# Editing a minibinder against a histidine kinase domain

A phenylalanine closes a run of nonpolar residues along one strand of the target, the histidine kinase dimerization/phospho-acceptor domain-containing protein of Enterobacteriaceae. A 64-residue minibinder is modelled against this strand. All structures and binding effects described here are computed, and none is measured.

Target: DVTTMNPAAEVITGYQRHELAGQPYSMLFDNTQFYSPVLDTLEHGTEHVALEISFPGRDRTIELSVTTSRIHNTHGEMIGALVIFSDLTARKETQRRMAQAERLATLGELMAGVAHEVRNPLTATRGYVQILRQQTSDPIHQEYLSVVLKEIDSINKVIQQLLEFSRPRHSQWQQ

Starting binder: QEFRFILPYDYRRLTRQVRRIVRRLGNDENVYVVVFLPGPDGEPPYPYPVVFYDVRDLEREEER

Predicted complex (target, then binder):
């Protein structure tokens, strides 16, 4: 028995070979997104390349890349259609994960630059506020200036936390 | 019905066509083939599709 379906084909469609025995072919081809390009090739000779469609598998919808081509006999007459397809689910998930990782890396680089640019004027501001606090004898003004220094230090703490977030060490990626 | 016995024409020509298309697509994993041929009476809408699992399965049939 050489004509059994590949186990991978059974996983993709959600049907086992024995579930199709005695069933009309329309059970497999009820999806017009799959059948329409095949019919177009059969009727008009139009070929499709890497057409993305949604296939309603038994348990879930499957994203497929479908390519159709004509089959000719030795006299150049078209006698059928060839359909090549593959499951796009894993490739799309990998592409999504890679794009997210790239976005996070870019954000980390930008945050490090922003942190340095913000820290510089905060350092200058802190210095002038310290000078003013040393020069005033008014206890109310000294209290105000001490609150300002506390807030500047809080901003620097937030900046430091952003730097730690944006540059994790290597070898911590698992999954 | 055995899918291998439904191909009444040049199997080697089909195999070469499949390989050409797969190379153009650049993806050689999880690639499957279905062939649509006219039914026994030559009338639509009853084609007898043949499912190939991957290119290596076509090569084994070519050697016969």

The binder's first strand pairs with the target's, making backbone hydrogen bonds from Tyr32, Val34 and Phe36 to target Phe85, Val83 and Ala81, respectively. Its first helix covers target Leu82 and Ile84. Each round edits the baseline, the best design so far.

## Round 1: P47W

P47W leaves the ranking about the same. The loop proline only grazes target Tyr25, whereas tryptophan rests against both Tyr25 and Phe29. The added aromatic contact brings no clear predicted benefit, and the edit is dropped.

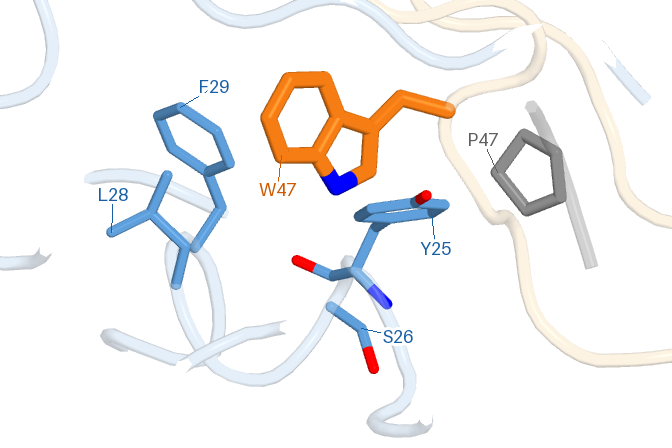
P47W near target Tyr25 and Phe29, with the old side chain gray, the new one orange and target residues blue. The close-ups each come from a single predicted structure, whose polar contacts are dashed; the text counts only contacts that most of the models share.

## Round 2: R4Y, V35Q and R64K

Together, R4Y, V35Q and R64K rank worse, and the binder cannot be placed reliably. Binder Arg4 and Arg64 have little or no target contact, while Val35, on the first strand, brushes target Ile71, Ala81 and Leu82. A polar glutamine may suit that greasy patch poorly, though its effect is not isolated.

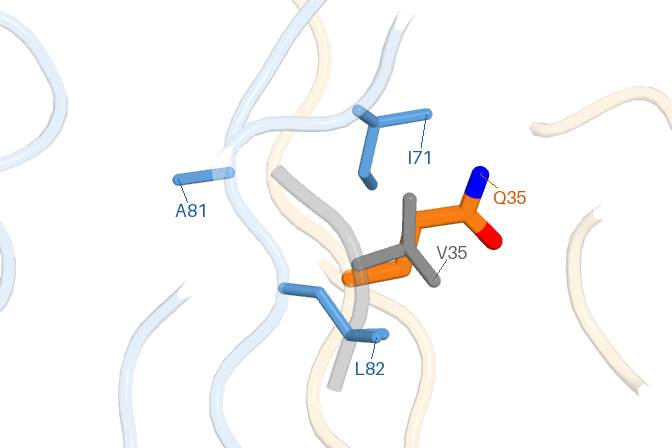
V35Q beside target Ile71, Ala81 and Leu82.

## Round 3: L25F

L25F ranks lower, with no dependable bound structure. The leucine, on the first helix, lies at the margin of target Val49, Ala50, Thr67 and Ile84. A rigid ring may not fit there, but such light contacts do not establish a cause.

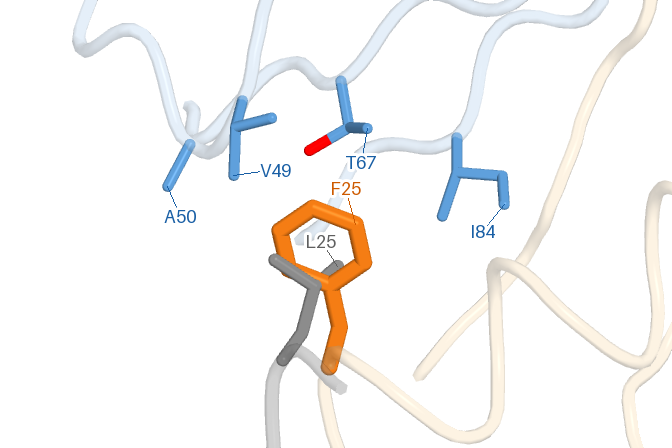
L25F overlaid on the earlier pose, near target Val49, Ala50, Thr67 and Ile84.

## Round 4: R13E, V22I and F36A

The combination of R13E, V22I and F36A is expected to hurt, and its placement is uncertain. The binder's helical Arg13 and Val22 touch the target only lightly, but Phe36 lies against target Val38 and Val83. Losing that ring is a plausible cause, though the other edits may contribute.

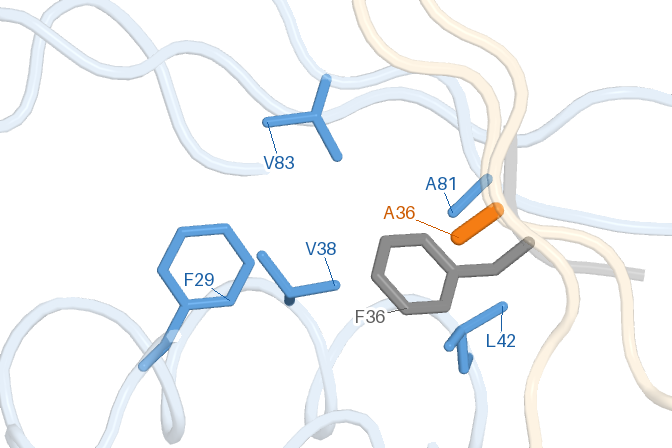
F36A with target Val38, Ala81 and Val83.

## Round 5: Q17H

With Q17H, the design ranks worse and finds no convincing pose. From the first helix, the glutamine hydrogen-bonds to target Ser69 and the backbone of Arg70 while resting on Leu82. Histidine can also form hydrogen bonds, but its ring probably cannot match the flexible amide's geometry.

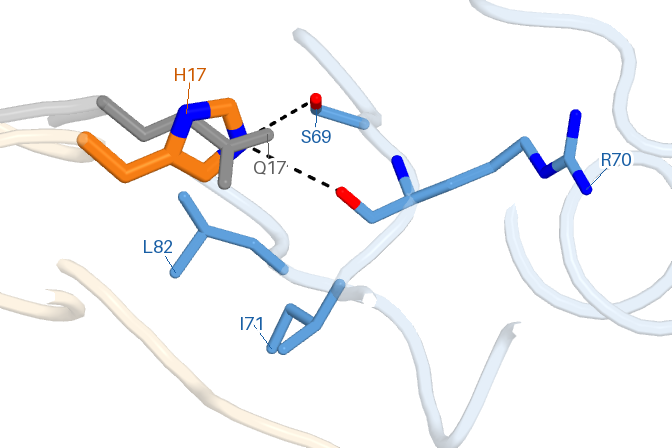
Q17H facing target Ser69, Arg70 and Leu82.

## Round 6: Y9W, I21V and Y32P

Y9W, I21V and Y32P together rank lower, again without a trustworthy pose. In the baseline, binder Tyr9 meets target Ile71 and Ile79, Ile21 meets Ile84, and Tyr32 pairs with Phe85. Proline lacks a backbone NH and tends to disrupt strands, making it a suspect, although all three edits alter contact positions.

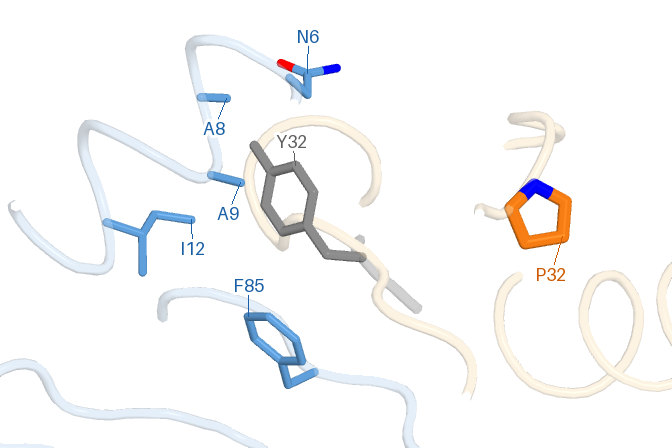
Y32P overlaid on the earlier pose, near target Ala8, Ile12 and Phe85.

## Round 7: F3W, R13I and I21L

A worse ranking follows F3W, R13I and I21L, and the binder's position is unresolved. Of the replaced residues, only Ile21 sits firmly on the target, at Ile84. Leucine branches differently and may fit less well, but this is not tested alone. The starting design remains the baseline.

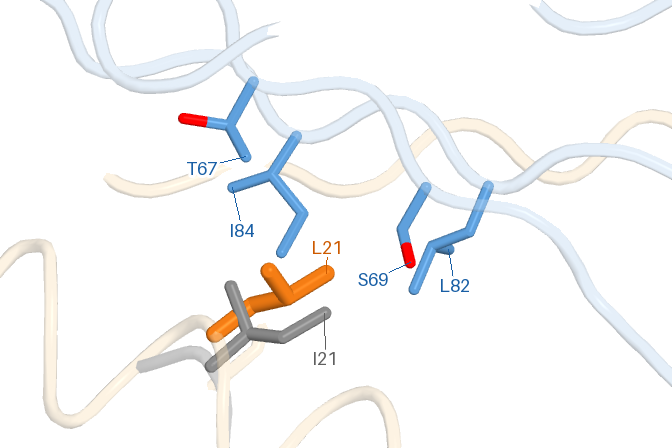
I21L near target Leu82 and Ile84.

## Round 8: Y46R

Y46R makes the modelled interaction much stronger. The loop tyrosine has no lasting target contact, whereas arginine forms a salt bridge with target Asp30. The binder also shifts: its Val18 and Val22 settle on target Ile84 and its Val34 on Phe29, while contacts to Ala8, Ile12 and Ile79 are lost. Both the charge pair and the repositioning may contribute. This design becomes the baseline.

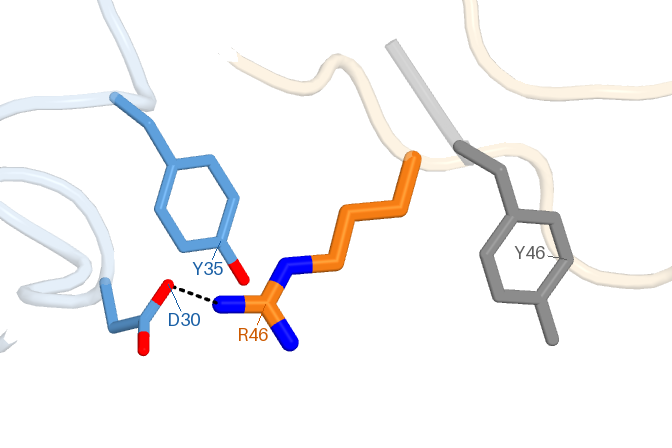
Y46R near target Asp30 and Tyr35, with the old binder overlaid on the new pose.

## Round 9: Y9F, V31Y and P38L

Predicted binding is stronger with Y9F, V31Y and P38L, all in loops. Binder Phe9 trades the tyrosine's contact with target Thr74 for Ile71 and Ile79. Binder Tyr31 keeps the valine's contact with target Ser86 and adds Ile84.

Binder Leu38 lies against target Leu42, Met78 and Ile79, an area the proline only skims. It also makes a backbone hydrogen bond with Ile79, plausibly because leucine supplies the NH that proline lacks. As the pose adjusts, binder Glu29 forms a salt bridge with target Arg91. Credit cannot be divided among the edits, and all three are carried forward.

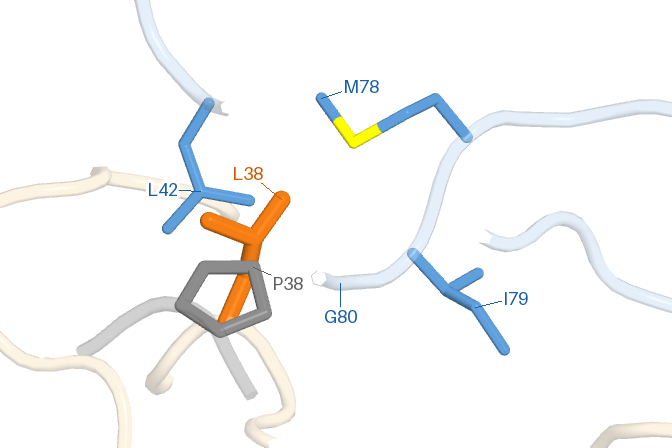
P38L with target Leu42, Met78 and Ile79.

## Round 10: F5V, Y11D and Y32L

F5V, Y11D and Y32L make the modelled interaction far weaker. Binder positions 5 and 11 lose their contacts near the target's N-terminus. Binder Leu32 stays paired with target Phe85 but exchanges Tyr25 for Ala9, and the shifted binder loses contacts with target Phe34 and Ile79. The missing ring at position 32 may matter, but the cause is not isolated.

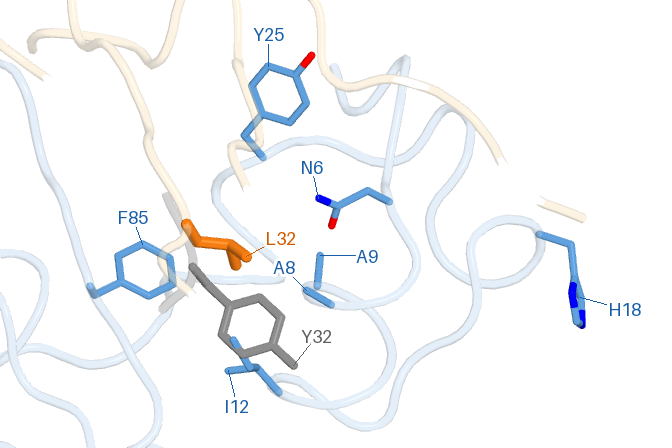
Y32L among target Ala9, Tyr25 and Phe85.

## Round 11: Q1S

Q1S makes no appreciable difference to the ranking. Neither side chain engages the target steadily from the binder's N-terminus, so the baseline stands.

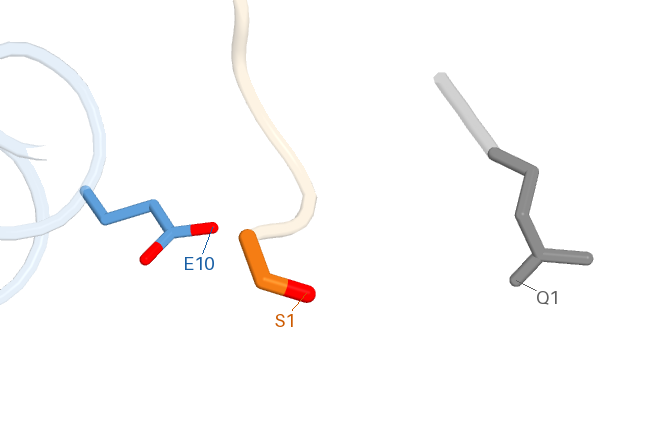
Q1S near target Glu10, with the old binder overlaid on the new pose.

## Round 12: Y31V, P49L and E61K

The design with Y31V, P49L and E61K ranks worse. Binder Val31 only brushes target Ile84 and Ser86, where tyrosine sits firmly. In another loop, Leu49 gives up the proline's contacts with target Tyr15 and Phe29. Position 61, on the second helix, has no steady contact either way. Either loop edit could explain the decline.

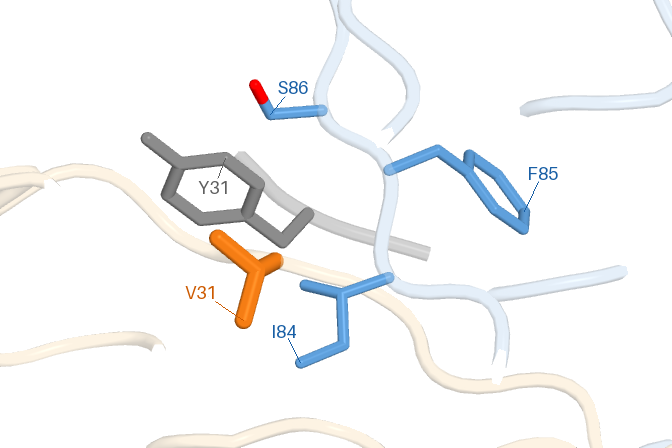
Y31V beside target Ile84, Phe85 and Ser86.

## Round 13: Y11E

Y11E ranks level with the baseline and is not kept. The first helix loses its contact with target Asn6, while a shift brings binder Val34 onto target Phe85 and Val51 onto Ile12. The tyrosine's contact appears dispensable, or is offset by these gains.

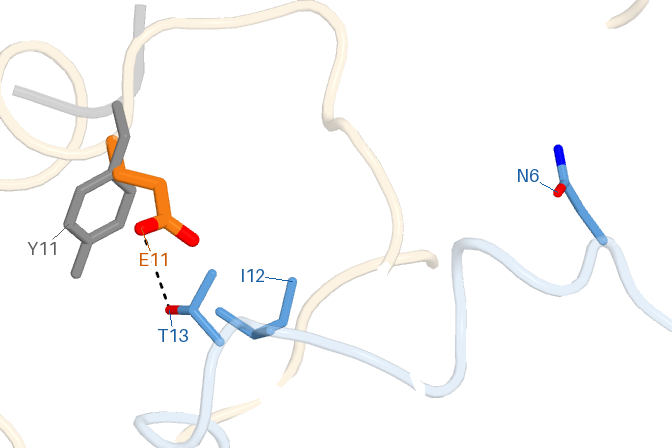
Y11E near target Asn6, Ile12 and Thr13.

## Round 14: Y11A, L14F and Y48E

Predicted binding is essentially unchanged by Y11A, L14F and Y48E. Binder Ala11 loses target Asn6, and loop position 48 stays unengaged. On the first helix, Phe14 adds target Ile12 and Ile71 to the leucine's contact with Leu82. However, binder Pro47 leaves target Leu39 and Leu42, and Phe52 leaves Tyr15. Gains and losses may cancel, and the baseline holds.

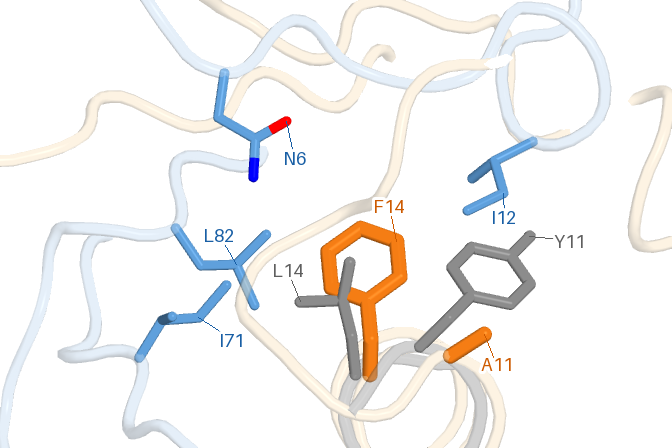
L14F and Y11A with target Asn6, Ile12, Ile71 and Leu82.

## Round 15: V34A

V34A ranks higher. Alanine keeps the backbone pairing with target Val83 but gives up the valine's side-chain contacts with Phe29 and Val83. The binder resettles, bringing its Leu14 and Val35 onto target Ile71 and its Pro45 onto Leu42, while some loop contacts lapse. A smaller side chain may let the surrounding surfaces fit better. The edit joins the baseline.

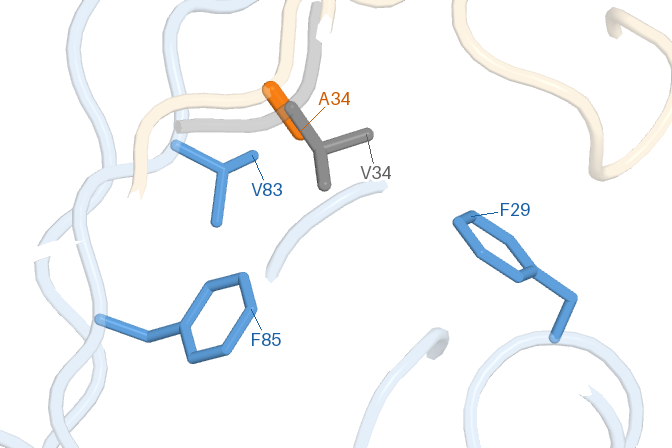
V34A beside target Phe29, Val83 and Phe85.

## Round 16: V22N

V22N is expected to hurt binding. On the first helix, valine sits against target Ile84, which asparagine hardly reaches. The binder shifts, separating its Leu14 from target Ile71 and its Tyr31 from Ser86. A polar amide is probably a poor partner for the isoleucine.

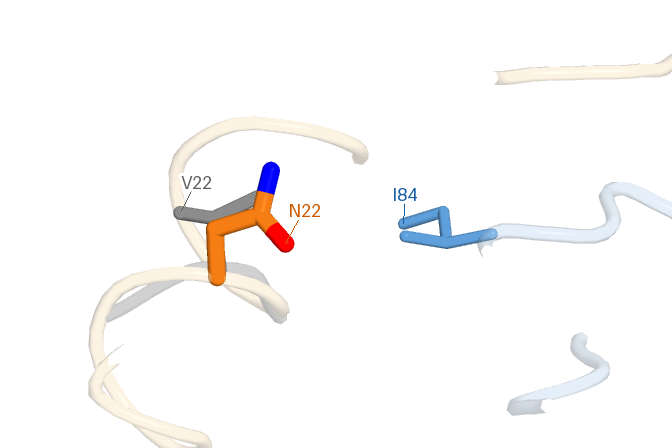
V22N facing target Ile84.

## Round 17: Y31M

The modelled interaction gets weaker with Y31M. Methionine still meets target Ile84 and Ser86, but binder Val22 loses its contact with Ile84. Together with round 12, this suggests that a broad, rigid ring supports this corner better than an aliphatic side chain.

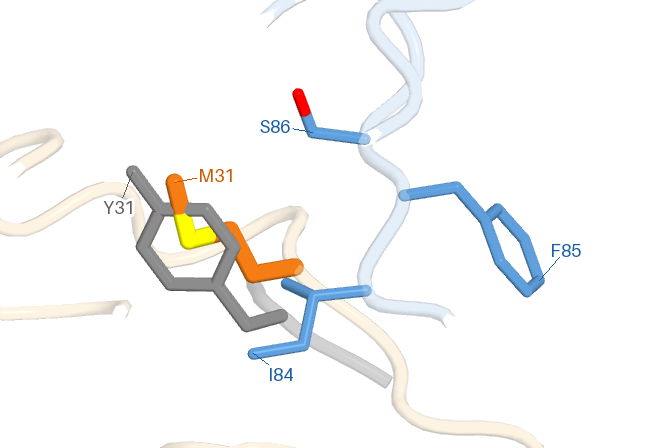
Y31M beside target Ile84, Phe85 and Ser86.

## The resulting design

The best design comes from round 15 and carries Y9F, V31Y, V34A, P38L and Y46R. It ranks far above the start, and its interface is predicted with confidence.

Final binder: QEFRFILPFDYRRLTRQVRRIVRRLGNDENYYVAVFLLGPDGEPPRPYPVVFYDVRDLEREEER

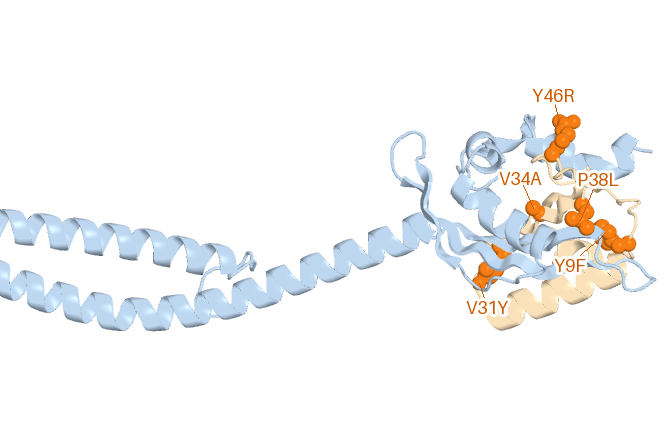
The final complex, with the target pale blue, the binder pale orange and side chains that differ from the start as orange spheres.

## What this target wants

The predictions favor a binder that pairs its backbone with the target strand, through positions 32, 34, 36 and 38 opposite target Phe85, Val83, Ala81 and Ile79. Alanine is preferred to valine at 34. The best design has aromatic rings at 32 and 36 and leucine at 38, though these are tested only alongside other edits.

Around that strand, the predictions favor nonpolar cover. Binder Phe9, Leu14 and Val35 meet target Ile71, while Val18, Ile21, Val22 and Tyr31 gather around target Ile84. Glutamine suits binder position 17, where it reaches target Ser69 and Arg70. Arginine at 46 brings a large predicted gain, although the final model shows a backbone hydrogen bond to target Tyr35 in place of the earlier salt bridge.

The single edits to avoid are histidine at 17, asparagine at 22, phenylalanine at 25 and methionine at 31. Grouped edits also caution against proline in the pairing strand and against removing its rings. Binder positions 1 and 11 appear tolerant, and extra bulk at 47 adds contact without improving predicted binding.